The target was RNA pyrophosphohydrolase from Streptomyces: MTDLLPTAEWLASLPQVVAVGAMLVTDEDGLMLLVKANYGSATWQFPGGMLDLGEYPTVCAERELAEETGLTCQAAGLLAVMWHIPKESTGGRAVVQFLFDGGRVPASTSVRLQTSELSEARWVRMAEAMTLLDAKRGAWLEAALAAQRGESVRLVAR

The starting nanobody, numbered sequentially along its chain, was: QVQLVESGGGLVQAGGSLRLSCAASESLSSFYAMGWFRQAPGPEREFVATINTKYGSTYYRNSVKGRFTISRDNAKNTVYLQMNNMKPEDTAVYYCAAIRPKGDYENFEFNYWGQGTQVTVSS

Folding the sequences together gives this model.
Amino acid sequence: MTDLLPTAEWLASLPQVVAVGAMLVTDEDGLMLLVKANYGSATWQFPGGMLDLGEYPTVCAERELAEETGLTCQAAGLLAVMWHIPKESTGGRAVVQFLFDGGRVPASTSVRLQTSELSEARWVRMAEAMTLLDAKRGAWLEAALAAQRGESVRLVAR
Amino acid sequence: QVQLVESGGGLVQAGGSLRLSCAASESLSSFYAMGWFRQAPGPEREFVATINTKYGSTYYRNSVKGRFTISRDNAKNTVYLQMNNMKPEDTAVYYCAAIRPKGDYENFEFNYWGQGTQVTVSS
């Protein structure tokens, strides 16, 4: 086994991608859950985060949702993928982000916010979501909603 | 707020050793990576060493490989830089730095910095 494996230097020379798992959770009134980081660019986003070593994207999305909001939802299916091209600020790595369907929760569902990392969680309608999300995440949400209606799962590239 | 506090700097003879410490105000697991940079008079701040704080993998500037070792103690929220066989060109202010990846996947630059600690290597 080990005699057939390429060297660590050759493996490190391959193009690198960072992966993110995220979850679209809706309530019974059709509101969607967004969260806002309390540091960095402080952007609004879906609950989610980077994969741990050896972790499937669905497991990542479920774990991050639970850590950030206290909600335990299963990732039911892939809704959309967002691709962010490599650039200097990512060390030349692309970022691939998977958005999974977290299903519906009751309208009065409480969120236990991870305040060490998040400043806010909000249940929002589509119109408000589009004002809070930047253009690429808005396009990602539009693709996800189309997939929920039965359209093909789309790749949103930026 | 995140605070990184360096210690262990000072004067050392060429060929000697020093160990720098960087105490973080939070668990090391809340960061993607921590590392050391240095700045001598004139030159820009240069990379020295990093450690992935979750998985322990390390990377070094070529000029310090074999002489410097980065390590961590998760229980103390501390990252160390062991510097052996020191040379006058290692003289600099050494800065501890960290990356917290949550929420900003478009920028992986070090975004938390300590105050720096002076290291001087006499010939």

All structures and effects on binding described here were predicted by computation, and none was measured in a lab.

The first mutant was D104H+F108Y+E109D, all in CDR3. In the starting design, which served as the reference, F108 lay against target V18, M50, T90 and V95, while D104 and E109 grazed target S41 and S89, respectively. Predicted binding was about the same, so the reference stayed. In a shifted pose, H104 hydrogen-bonded to target Q45, F46 and G48, and D109 to target S89, but Y108 lacked F108's backbone bond to that serine. Gains and losses may have cancelled.

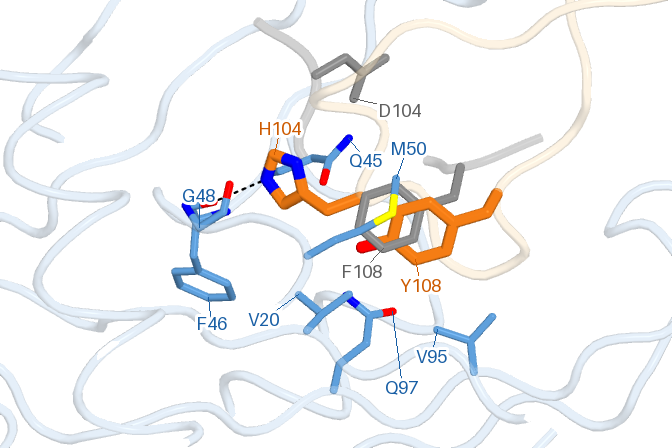
D104H and F108Y near target V20, Q45 and M50, with the old binder overlaid on the new pose (old side chains gray, new orange, target residues blue). Throughout, dashed lines are the polar contacts of just the one model drawn; the text follows the consensus of the predictions, so the two can differ.

Y55P+N107H+F108M replaced a CDR2 tyrosine that contacted target L53, an asparagine resting on target S89, and F108 again. The modelled interface deteriorated sharply. No reliable pose emerged, so the cause could not be traced, and the mutant was dropped.

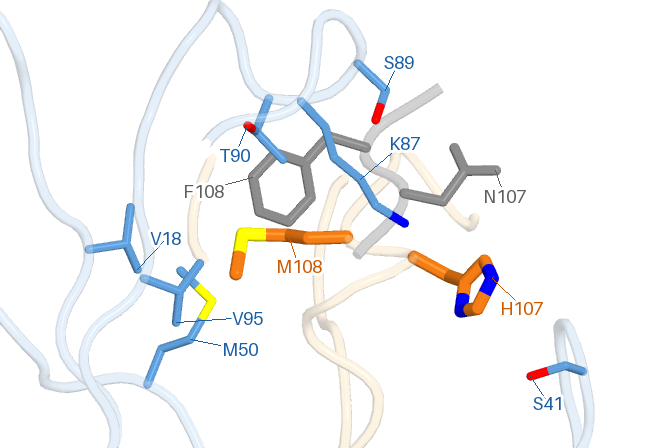
F108M and N107H with target V18, M50, S89 and V95.

In P101L+N107L, leucines replaced residues that touched target M50 and S89, respectively. The result was a predicted loss. The binder could not be placed with confidence, leaving no contacts to explain it.

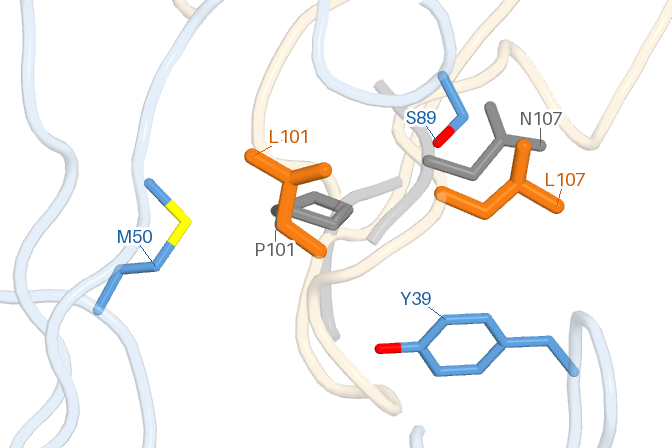
N107L and P101L with target Y39, M50 and S89.

E106F exchanged a glutamate that lay against target H84, formed a salt bridge with target K136 and bonded through its backbone to target S89. This replacement was expected to enhance affinity greatly, and it became the reference. The pose shifted, and the ring settled among target M82, H84, Q97, K136, R137 and W140. Lysine and arginine have long nonpolar stems, so this pocket probably rewarded burial of a ring more than pairing of charges.

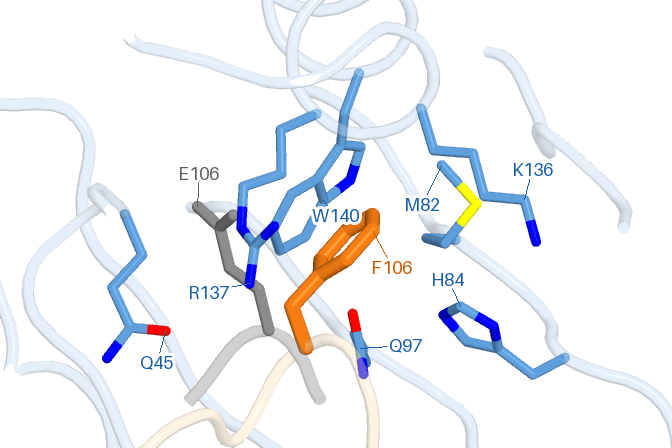
E106F among target M82, H84, K136 and W140, with the old binder overlaid on the new pose.

Next came A33E+G103A+Y105W. A33 in CDR1 had no steady partner, G103 brushed target A37 and Q45, and Y105 occupied a site that included target V20, A22, G48 and W140. The modelled interface improved, and all three were kept. E33 formed a salt bridge with target R93, W105 filled much the same site while also packing against target Q97, and A103 made little contact. The charge pair or the larger ring could have been responsible, but neither was tested alone.

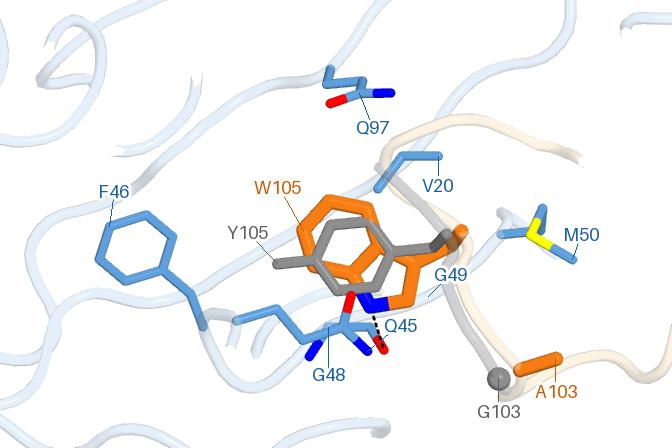
Y105W and G103A with target V20, Q45, G48 and Q97.

R100N+N107D altered an arginine lying on target Y39 and an asparagine that by now only skimmed target H84 and T90. A predicted gain made this the reference. N100 stayed on target Y39 and added a hydrogen bond to it, while D107 paired with target K136 despite the like charge of target D134 nearby. Either polar contact may have helped.

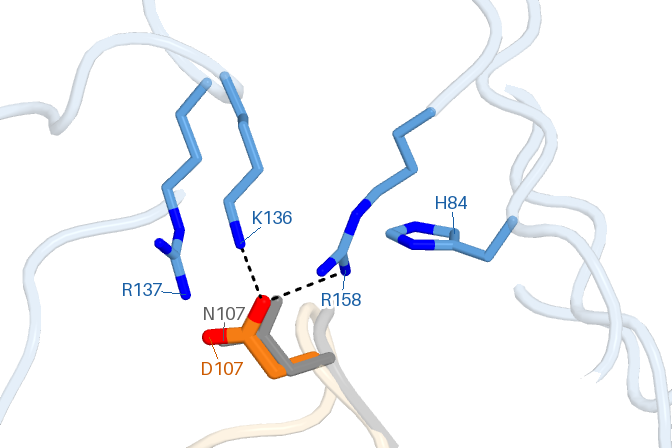
N107D with target H84, K136 and R137.

I99H+K102G changed an isoleucine with no stable target contact and a lysine that formed a salt bridge with target E117. The pair was expected to enhance affinity and was carried forward. H99 found no partner and G102 gave up the bridge, but the backbones of binder P101 and A103 gained hydrogen bonds to target Y39. Glycine's flexibility may have let the loop settle closer, although H99 could also have contributed.

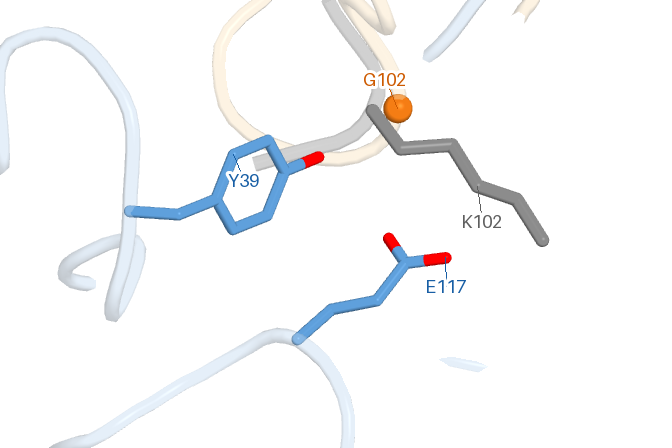
K102G with target Y39 and E117.

F106N put a small amide in place of the ring nested among target M82, H84, W140 and their neighbours. The predicted loss was large, and F106 stayed. N106 hydrogen-bonded to target Q45 and R137 but packed only against the latter. Polar bonds apparently could not make up for the emptied pocket.

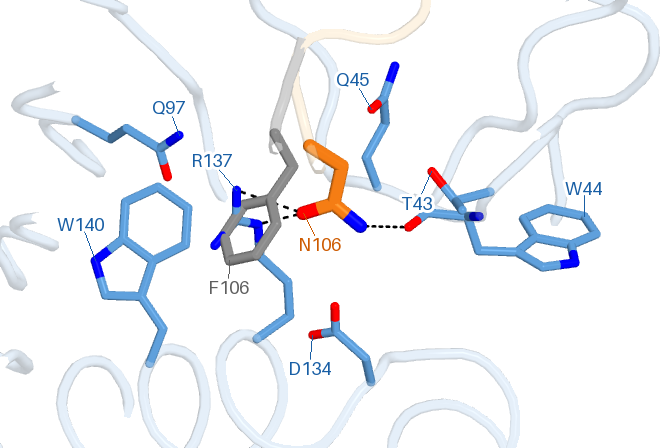
F106N with target Q45, Q97, R137 and W140.

Y59R+F106V+F110R replaced three aromatics: Y59 on target Q16, G92 and R93, F106 in its pocket, and F110 on target S89 and T90. It was expected to reduce affinity severely and was discarded. There was no trustworthy pose to inspect. Valine may have underfilled the pocket, but the arginines could have mattered as much.

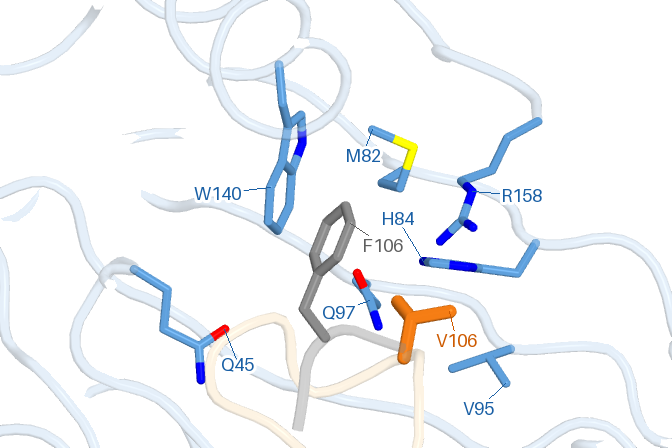
F106V with target M82, H84 and W140, the mutant overlaid on the earlier design's pose.

D107T+F108L involved an aspartate now in only glancing contact with target T90 and R137, and the ring covering target V18, M50, T90 and V95. The modelled interface deteriorated, so the reference held. T107 remained peripheral, while L108 reached only target M50 and V95, and binder F106 lost its backbone bond to target H84. Poorer coverage of the hydrophobic patch was a plausible cause.

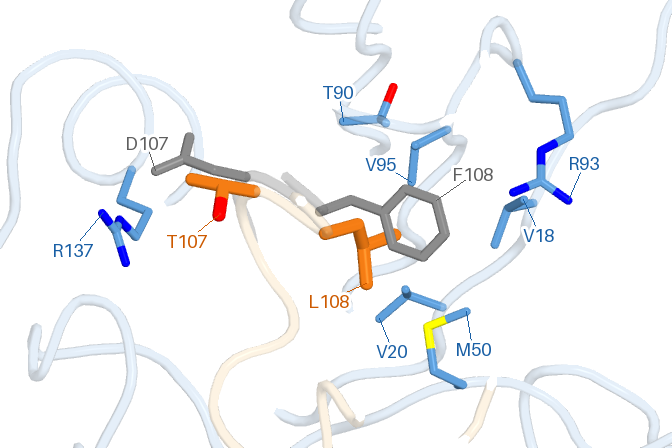
F108L and D107T with target V18, M50, T90 and V95.

In E33I+F108I, isoleucine replaced both the salt-bridge partner of target R93 and the ring on that same patch. A large predicted loss followed. I33 hardly reached the target, and I108 retained target V18, M50 and V95 but not T90. Binder T50 picked up a hydrogen bond to target R93, which seemingly did not offset the missing charge pair and ring.

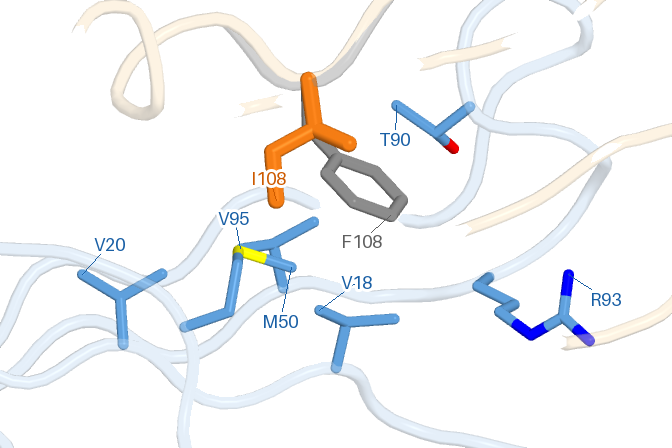
F108I with target V18, M50, T90 and V95.

W105Y+F106T changed adjacent aromatics, one against target V20, A22 and G48, the other against target M82, H84 and W140. Together they were expected to reduce affinity, and neither was kept. Y105 preserved most of the tryptophan's contacts, whereas T106 packed only against target R137. The vacated pocket was the likelier cause, though the contacts did not explain why this loss was milder than with F106N.

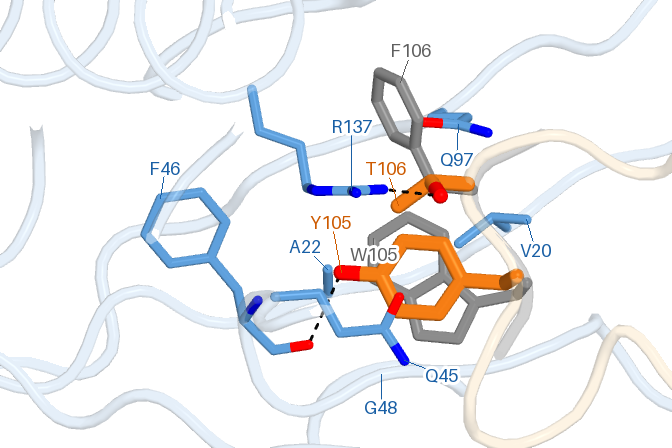
W105Y and F106T with target V20, A22, Q97 and R137.

Before the A103L+D104T replacements, A103 touched target L118 and bonded through its backbone to target Y39, Q45 and E117. D104 lay along target A37, Y39 and G40 and hydrogen-bonded to target S41. In the mutant, the modelled interface deteriorated badly. L103 made only marginal contact and T104 nothing steady, suggesting that this close-fitting turn could not accept the added bulk, the branching or the loss of the carboxylate.

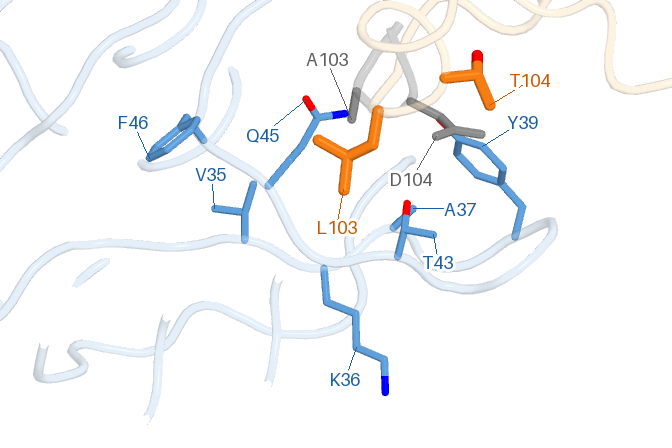
A103L and D104T with target A37, Y39 and Q45.

Y55G+E109I exchanged the tyrosine on target D52 and L53, and a glutamate that paired with target K87 and hydrogen-bonded to target S89. This brought a large predicted loss and left the reference unchanged. Neither new residue held a stable contact, and binder F110 let go of target S89 and T90. Glycine has no side chain to pack and isoleucine no charge to pair, so both sites probably suffered.

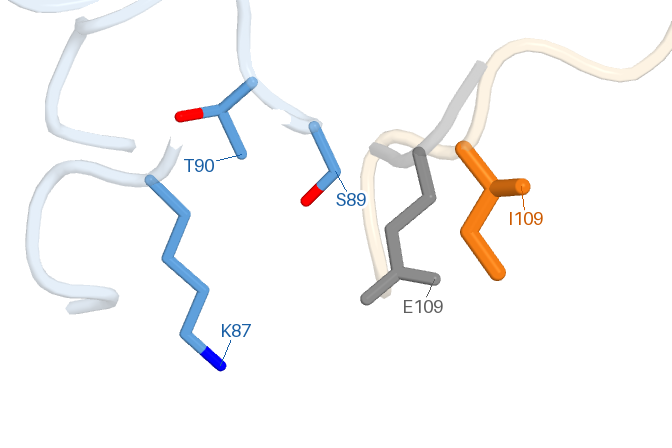
E109I with target K87, S89 and T90.

F106W+F108M varied the rings in the target's M82/H84/W140 pocket and on its V18/M50/V95 patch. The combination was expected to reduce affinity and was set aside. W106 packed against the same residues as phenylalanine had, while M108 lost target V18. Thinner coverage of the patch or a tight fit for tryptophan might have accounted for it.

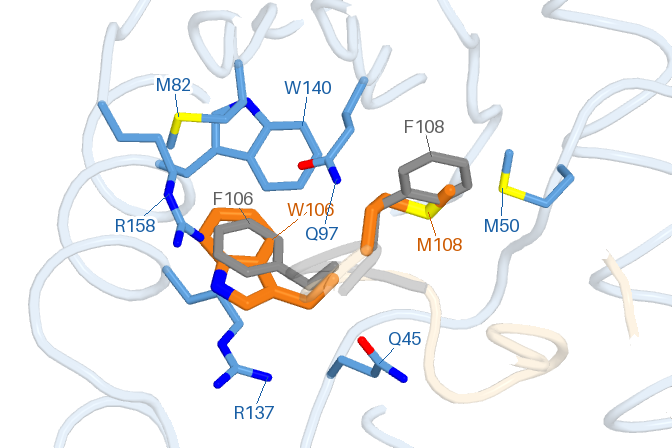
F106W and F108M with target M50, M82, Q97 and W140.

Y55M+F110Q replaced the tyrosine on target D52 and L53, and the phenylalanine that rested on target T90 and shared a backbone bond with target S89. The modelled interface deteriorated, and the mutant was not retained. The pose moved, with M55 keeping only its packing on target L53 and Q110 making faint contacts elsewhere. One or both aromatics may have helped hold the binder's orientation.

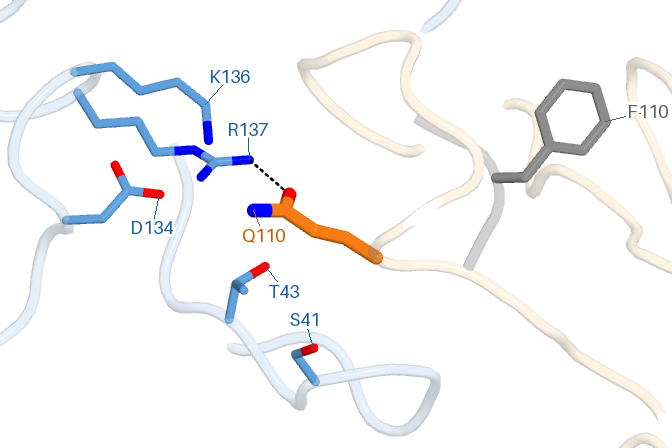
F110Q with target S41, T43, D134 and K136, the old binder overlaid on the new pose.

The best design overall carried A33E+I99H+R100N+K102G+G103A+Y105W+E106F+N107D, with a confidently modelled interface and a large predicted gain over the start. Its sequence was: QVQLVESGGGLVQAGGSLRLSCAASESLSSFYEMGWFRQAPGPEREFVATINTKYGSTYYRNSVKGRFTISRDNAKNTVYLQMNNMKPEDTAVYYCAAHNPGADWFDFEFNYWGQGTQVTVSS

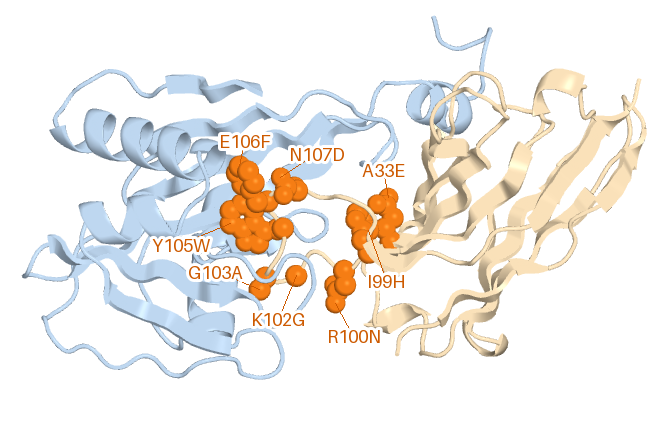
The whole final complex, with the target pale blue, the binder pale orange and the side chains that differ from the start as orange spheres.

Taken together, the predictions favored an aromatic core in CDR3. The clearest case was phenylalanine at binder position 106, in the target's M82/H84/W140 pocket, because single replacements isolated its effect. Beside it, the best design had W105 against target V20, A22 and G48, and F108 over target V18, M50 and V95. Tyrosine at 108 appeared in a neutral mutant, whereas every mutant with leucine, isoleucine or methionine there was a predicted loss, always alongside other replacements.

Around that core, combined replacements suggested a preference for a compact G102-A103-D104 turn, with hydrogen bonds to target Y39 and S41. They also favored acidic E33 and E109 facing target R93 and K87, and aromatic Y55, Y59 and F110 against the target's loops. The changes to avoid, on these predictions, were small or polar side chains at binder position 106, non-aromatic ones at 108, bulk or branching in the turn, and removal of those outer salt bridges and rings.